A binder for this site on an archaeal VapC ribonuclease has a mixed surface to match. Oily side chains such as valine, leucine and isoleucine lie beside arginines and glutamates, and covering the first kind must not strand the second without water or a partner.

The target: MTVIDTNVLVYAVLRDSEFNEGARRLLASLERWVVPSIVLYELYWFFREEGYGGEEINAVISSILRSPRTKVVGDGGKYTKRALELTKNPKRFNDMVILATAQDFGRLATYDKKLRRDAERLGIDLLP

The starting nanobody: QVQLQESGGGLVQAGGSLRLSCAASGSDFGVPIMGWYRQAPGKLRELVAAIASDGTKNYADSVKGRFTISRDNAKNTVYLQMNSLKAEDTAVYYCNALDNDWELALLYWGQGTQVTVSS

Residues are numbered sequentially along each chain, without an antibody scheme. Every structure here is computed, as is every verdict on whether a replacement strengthens, weakens or maintains binding.

The nanobody engages mainly through its CDR3 loop, supported by Ile33 in CDR1 and by Gln1, Tyr37 and Trp109 in the framework. Each variant is built on the running best and compared with it, beginning with the starting design.

## Variant 1: positions 104 and 107

Q: What happens if we change leucine 104 to glutamine and leucine 107 to valine?

A: Predicted affinity falls sharply. Leu104 rests against the target's Trp33 and Ile64, and Leu107 against its Val13, Leu14, Tyr52 and Val60. The variant cannot be placed reliably. Added polarity at 104 or shorter reach at 107 could each spoil an oily contact.

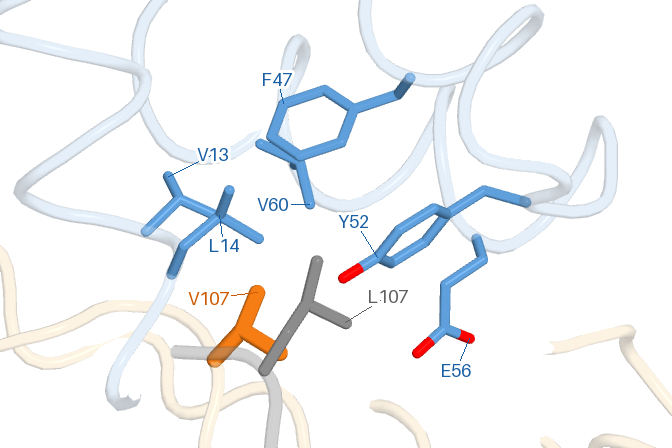
Leucine 107 to valine, with the old side chain gray, the new one orange, and target residues including Val13, Leu14, Tyr52 and Val60 blue. Each close-up shows one of several predicted models, with close polar atoms joined by dashes; the text follows the consensus of the predictions, so the two can differ.

## Variant 2: position 105

Q: How does alanine 105 to valine fare?

A: Predicted affinity holds about level, so alanine stays. Valine still touches the target's Val60 but loses the backbone hydrogen bond to its Ser63, which the binder's Leu104 now contacts. These changes may roughly cancel.

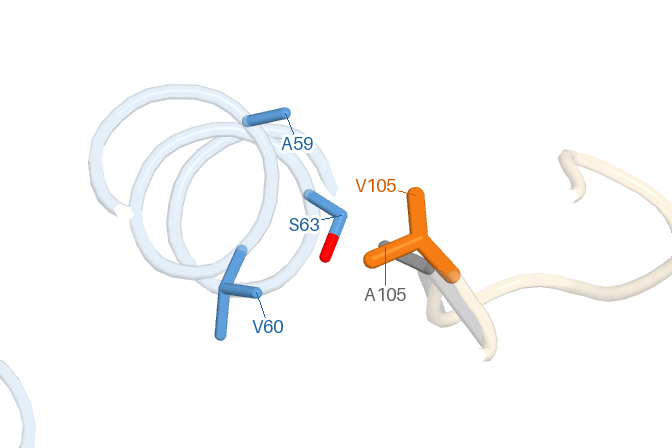
Alanine 105 to valine, beside target Ala59, Val60 and Ser63.

## Variant 3: positions 103 and 107

Q: What about glutamate 103 to glutamine with leucine 107 to threonine?

A: There is a large fall in predicted affinity, and no dependable model of the complex. Glu103 hydrogen-bonds to the target's Ser67 and forms a salt bridge with its Arg69. Glutamine lacks that charge, while threonine brings a hydroxyl to Leu107's oily surroundings. Either may be responsible.

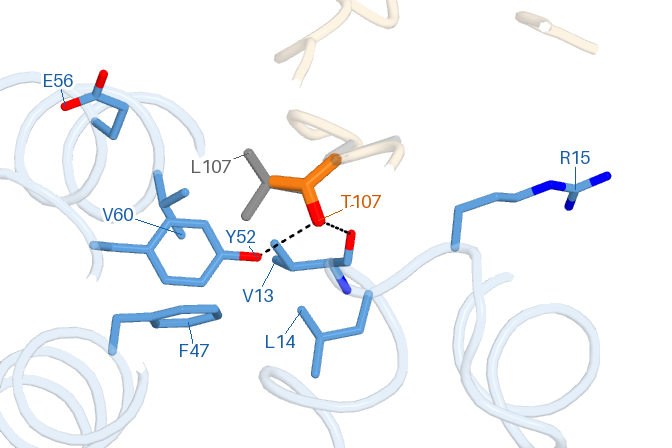
Leucine 107 to threonine, among target Val13, Leu14, Tyr52 and Val60.

## Variant 4: position 106

Q: What follows from leucine 106 to tyrosine?

A: Predicted affinity falls. Leucine touches the target's Val13, Arg15 and Arg24. Tyrosine gives up Val13 and Arg15, reaches Ala12 and hydrogen-bonds to Arg24. The new bond is not enough, perhaps because the ring is bulky for a spot flanked by arginines.

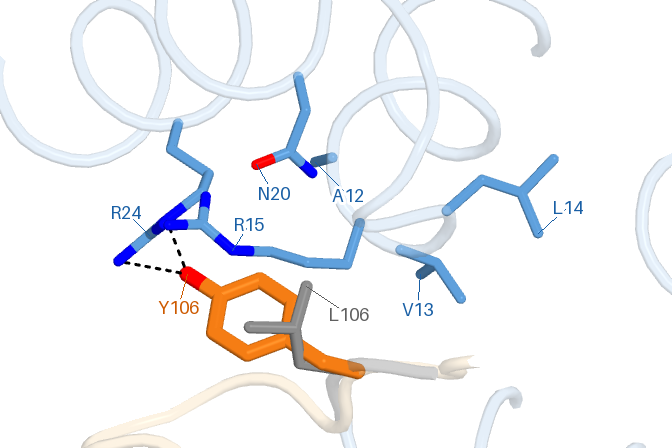
Leucine 106 to tyrosine, near target Ala12, Val13, Arg15 and Arg24.

## Variant 5: position 104

Q: And leucine 104 to histidine, on its own?

A: Predicted affinity falls steeply, with the binder's position left uncertain. Leucine offers the target's Trp33 and Ile64 pure hydrocarbon. Histidine's flat ring carries nitrogens that need hydrogen-bond partners, which this patch probably supplies poorly.

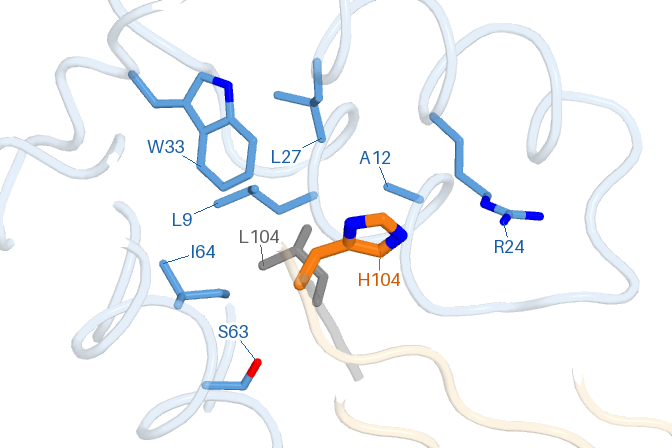
Leucine 104 to histidine, near target Leu27, Trp33 and Ile64.

## Variant 6: position 108

Q: What does tyrosine 108 to glutamine do?

A: It makes predicted affinity fall. Both side chains touch the target's Arg15, but an aromatic ring likely offers arginine the better surface. Elsewhere, the binder's Asn96 loses its hydrogen bond to target Glu56, and its Leu106 parts from target Arg24.

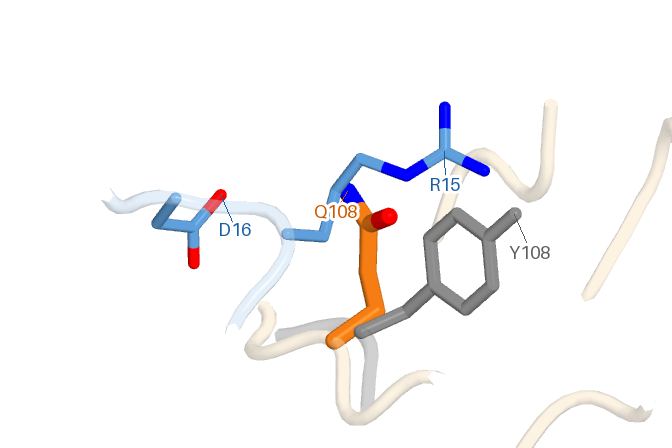
Tyrosine 108 to glutamine, beside target Arg15 and Asp16.

## Variant 7: position 98

Q: Suppose we change leucine 98 to asparagine?

A: Predicted affinity falls a long way, and no convincing complex emerges. Leu98 lies against Ala59 on a target helix. Asparagine is similar in size but polar, so that modest-looking contact seems to depend on a hydrophobic side chain.

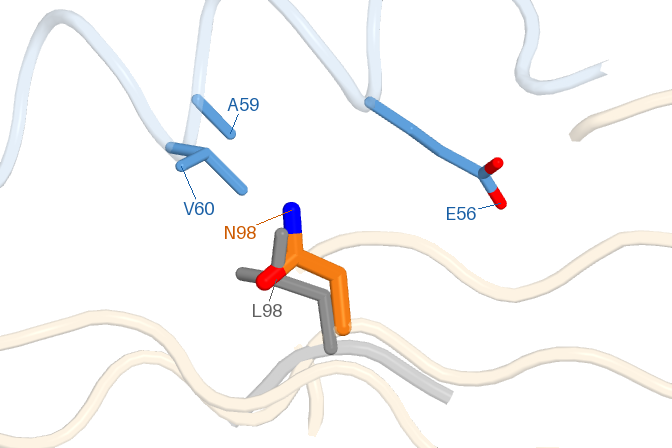
Leucine 98 to asparagine, near target Glu56, Ala59 and Val60.

## Variant 8: positions 103 and 106

Q: How do glutamate 103 to aspartate and leucine 106 to serine work together?

A: Predicted affinity falls. The shorter Asp103 keeps the salt bridge to the target's Arg69 and touches its Trp33, but loses the hydrogen bond to its Ser67. Ser106 exchanges leucine's packing for a hydrogen bond to target Arg24. This pair alone cannot show which replacement is costly.

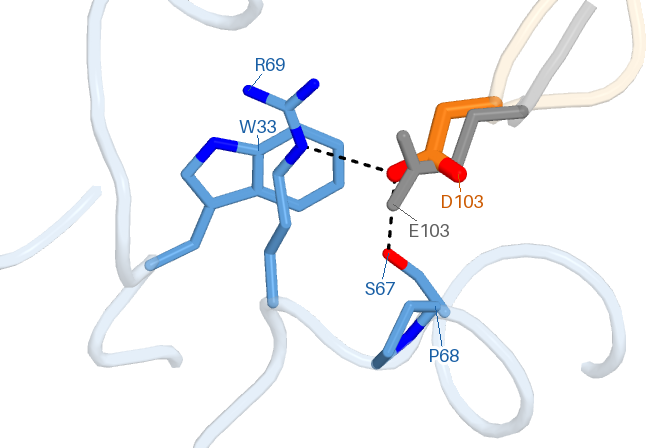
Glutamate 103 to aspartate, near target Trp33, Ser67 and Arg69.

## Variant 9: positions 56 and 108

Q: What comes of threonine 56 to serine with tyrosine 108 to asparagine?

A: The fall in predicted affinity is large, and the binding arrangement is unresolved. The binder's Thr56, in CDR2, only grazes target Glu55. Losing the ring against target Arg15 is the likelier cause, given variant 6, though serine may contribute.

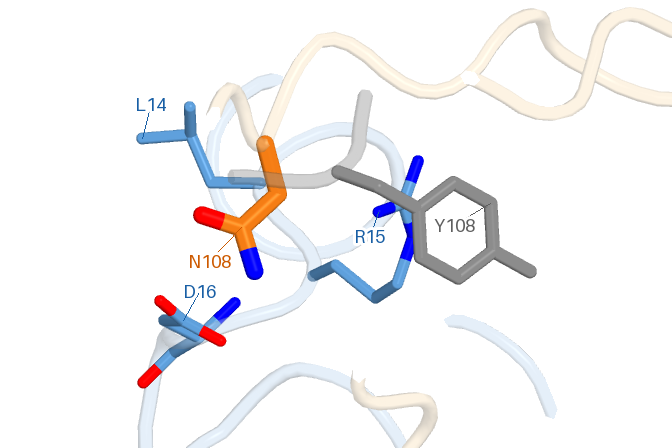
Tyrosine 108 to asparagine, near target Leu14, Arg15 and Asp16.

## Variant 10: position 107

Q: What if the only replacement is leucine 107 to glycine?

A: Predicted affinity falls heavily, with no trustworthy placement. Besides its side-chain contacts, Leu107 makes backbone hydrogen bonds with the backbone of target Val13 and Arg15. Glycine could still form them, but probably leaves a hydrophobic hollow empty and loosens the loop.

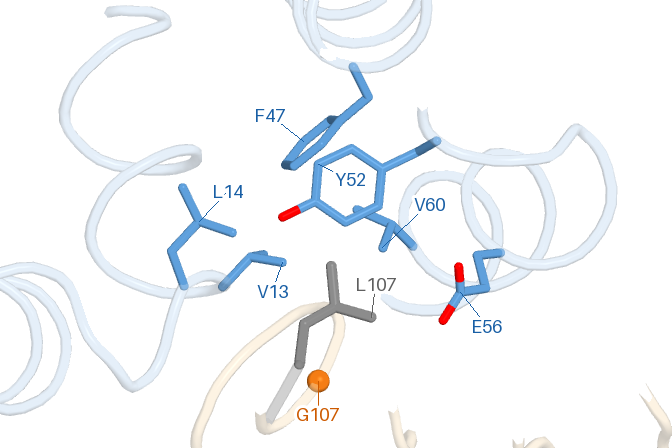
Leucine 107 to glycine, laid onto the earlier design's pose among target Val13, Leu14, Tyr52 and Val60.

## Variant 11: positions 103 and 104

Q: Where does glutamate 103 to glutamine with leucine 104 to tryptophan lead?

A: It leads to a steep fall in predicted affinity, without a reliable complex. Glutamine removes the charge facing target Arg69, and tryptophan may be too large for leucine's place beside target Trp33 and Ile64. Their effects cannot be separated.

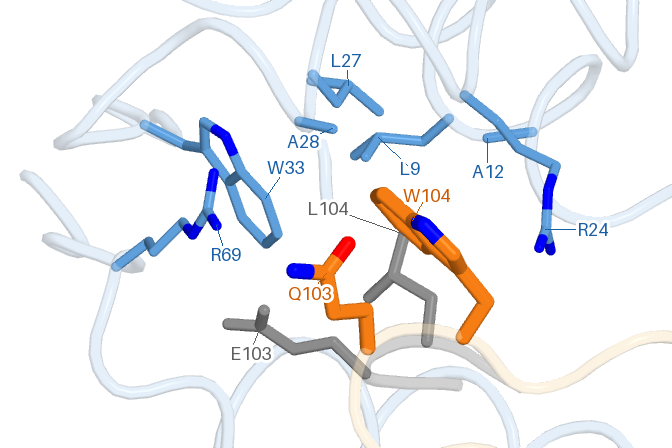
Leucine 104 to tryptophan and glutamate 103 to glutamine, near target Leu27, Trp33 and Arg69.

## Variant 12: position 102

Q: What is the effect of tryptophan 102 to phenylalanine?

A: Predicted affinity is essentially unchanged, and tryptophan is retained. The smaller ring keeps contact with the target's Arg24 and loses its Ala28, suggesting that the Ala28 contact adds little.

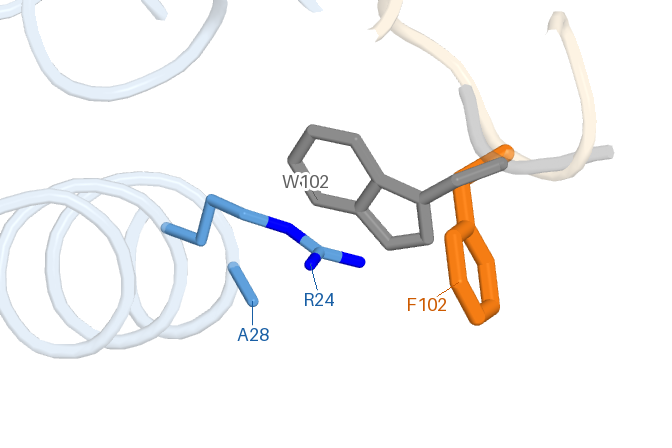
Tryptophan 102 to phenylalanine, beside target Arg24 and Ala28.

## Variant 13: position 106

Q: What does leucine 106 to serine do by itself?

A: Predicted affinity rises greatly, and this becomes the running best. Serine touches the target's Arg15 but leaves its Val13 and Arg24. The binder's Leu107 gains contact with target Glu56, while Tyr37 loses its packing there and Asn96 its hydrogen bond.

These contacts do not readily explain the gain; a small polar residue may let the loop settle better. Since serine helps alone, Asp103 appears to be the liability in variant 8.

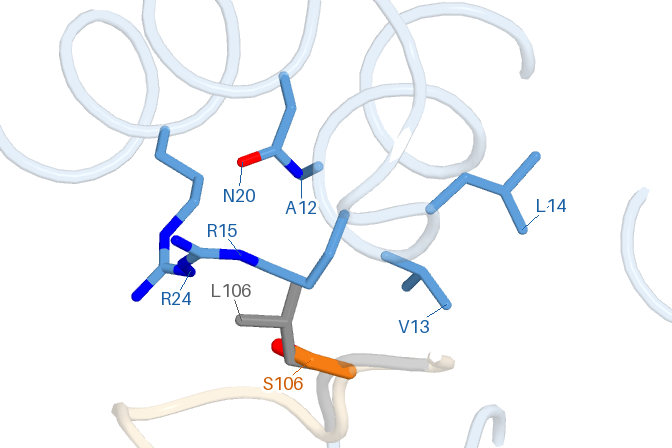
Leucine 106 to serine, near target Val13, Arg15 and Arg24.

## Variant 14: positions 104 and 108

Q: With Ser106 carried forward, what about leucine 104 to lysine and tyrosine 108 to arginine?

A: Predicted affinity falls drastically, and the complex cannot be modelled with confidence. Lysine puts a charge where leucine meets the target's Trp33 and Ile64, and arginine may be repelled by its Arg15. Either could be damaging.

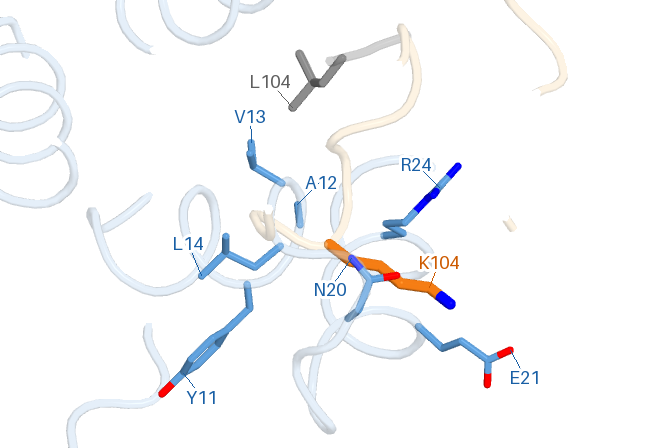
Leucine 104 to lysine, laid onto the earlier design's pose near target Ala12, Val13 and Arg24.

## Variant 15: positions 98 and 107

Q: What happens with leucine 98 to serine and leucine 107 to glycine?

A: Again predicted affinity falls sharply, with no settled placement. In the running best, Leu98 touches target Glu56 and Ala59, while Leu107's neighbours now include target Phe47. Both replacements strip away hydrophobic surface, and Gly107 alone already fares badly in variant 10.

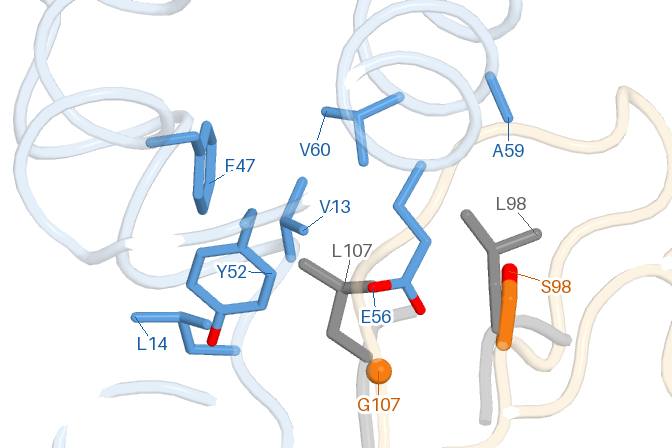
Leucine 107 to glycine and leucine 98 to serine, laid onto the earlier design's pose near target Phe47, Tyr52, Ala59 and Val60.

## Variant 16: position 105

Q: How does alanine 105 to threonine compare?

A: Predicted affinity shows a large fall. Threonine keeps the contact with target Val60 and the backbone bond to target Ser63, and adds target Ala59. The binder's Leu98 loses Ala59, however, and its Ile33 and Leu107 lose target Glu56, although its Tyr37 and Asn96 regain their contacts there. Similarly shaped valine is tolerated in the starting design, so the hydroxyl may be at fault, but the backgrounds differ.

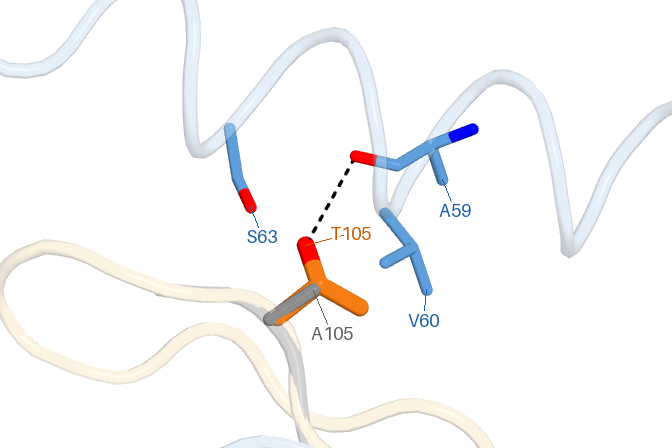
Threonine in place of alanine 105, beside target Ala59, Val60 and Ser63.

## Variant 17: positions 58 and 107

Q: What results from asparagine 58 to valine with leucine 107 to isoleucine?

A: Predicted affinity rises, giving a new running best. Val58, in CDR2, only brushes target Glu55, to which asparagine hydrogen-bonds. Ile107 keeps the backbone bonds and the contacts with target Val13, Leu14, Tyr52 and Val60, but leaves Phe47 and Glu56. The binder's Asn96 recovers its hydrogen bond to Glu56. Isoleucine preserves leucine's size and oiliness, which may explain why it fits, but neither replacement can take the credit alone.

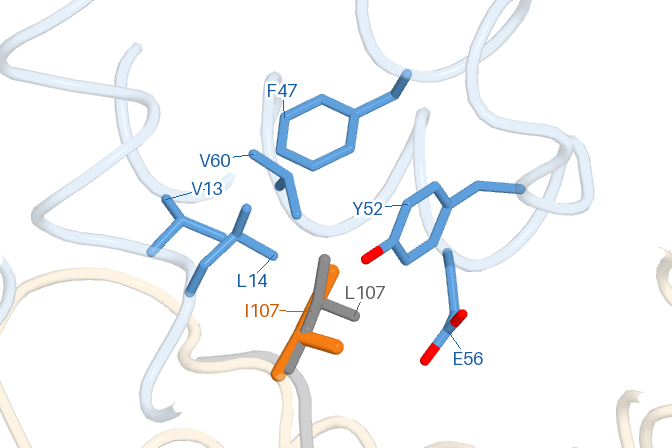
Leucine 107 to isoleucine, among target Val13, Leu14, Tyr52 and Val60.

## What the target wants

The overall best carries Val58, Ser106 and Ile107. Its predicted affinity is far above the starting design's, and its interface is modelled with confidence.

Its sequence: QVQLQESGGGLVQAGGSLRLSCAASGSDFGVPIMGWYRQAPGKLRELVAAIASDGTKVYADSVKGRFTISRDNAKNTVYLQMNSLKAEDTAVYYCNALDNDWELASIYWGQGTQVTVSS

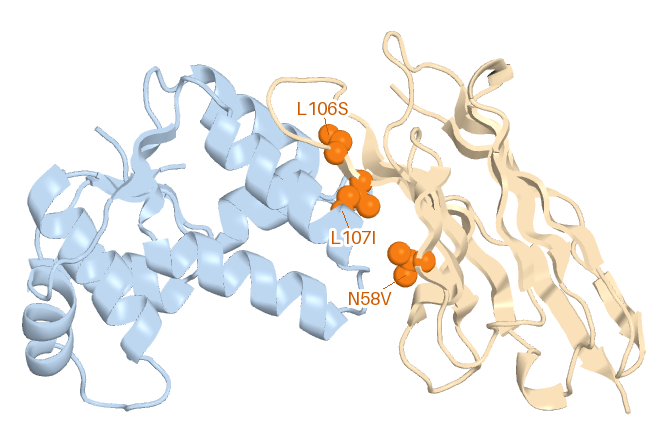
The whole final complex, with the target pale blue, the binder pale orange and the side chains that differ from the start as orange spheres.

The predictions favor hydrophobic anchors in CDR3: leucine at 98 against target Ala59, leucine at 104 against target Trp33 and Ile64, and leucine or isoleucine at 107 among target Val13, Leu14, Tyr52 and Val60, with its backbone bonded to target Val13 and Arg15.

Around these, they favor glutamate at 103, reaching target Ser67 and Arg69, tyrosine at 108 against target Arg15, and either tryptophan or phenylalanine at 102 by target Arg24. Position 105 suits a small nonpolar residue, while 106 does best with serine. The binder's Gln1, Ile33, Tyr37, Asn96 and Trp109 also make contacts, but go untested.

The predictions argue against polar side chains at 98 and 104, glycine at 107, threonine at 105, tyrosine at 106, and giving up the ring at 108. Shortening or neutralizing Glu103 also looks unfavorable, although that evidence comes only from paired replacements.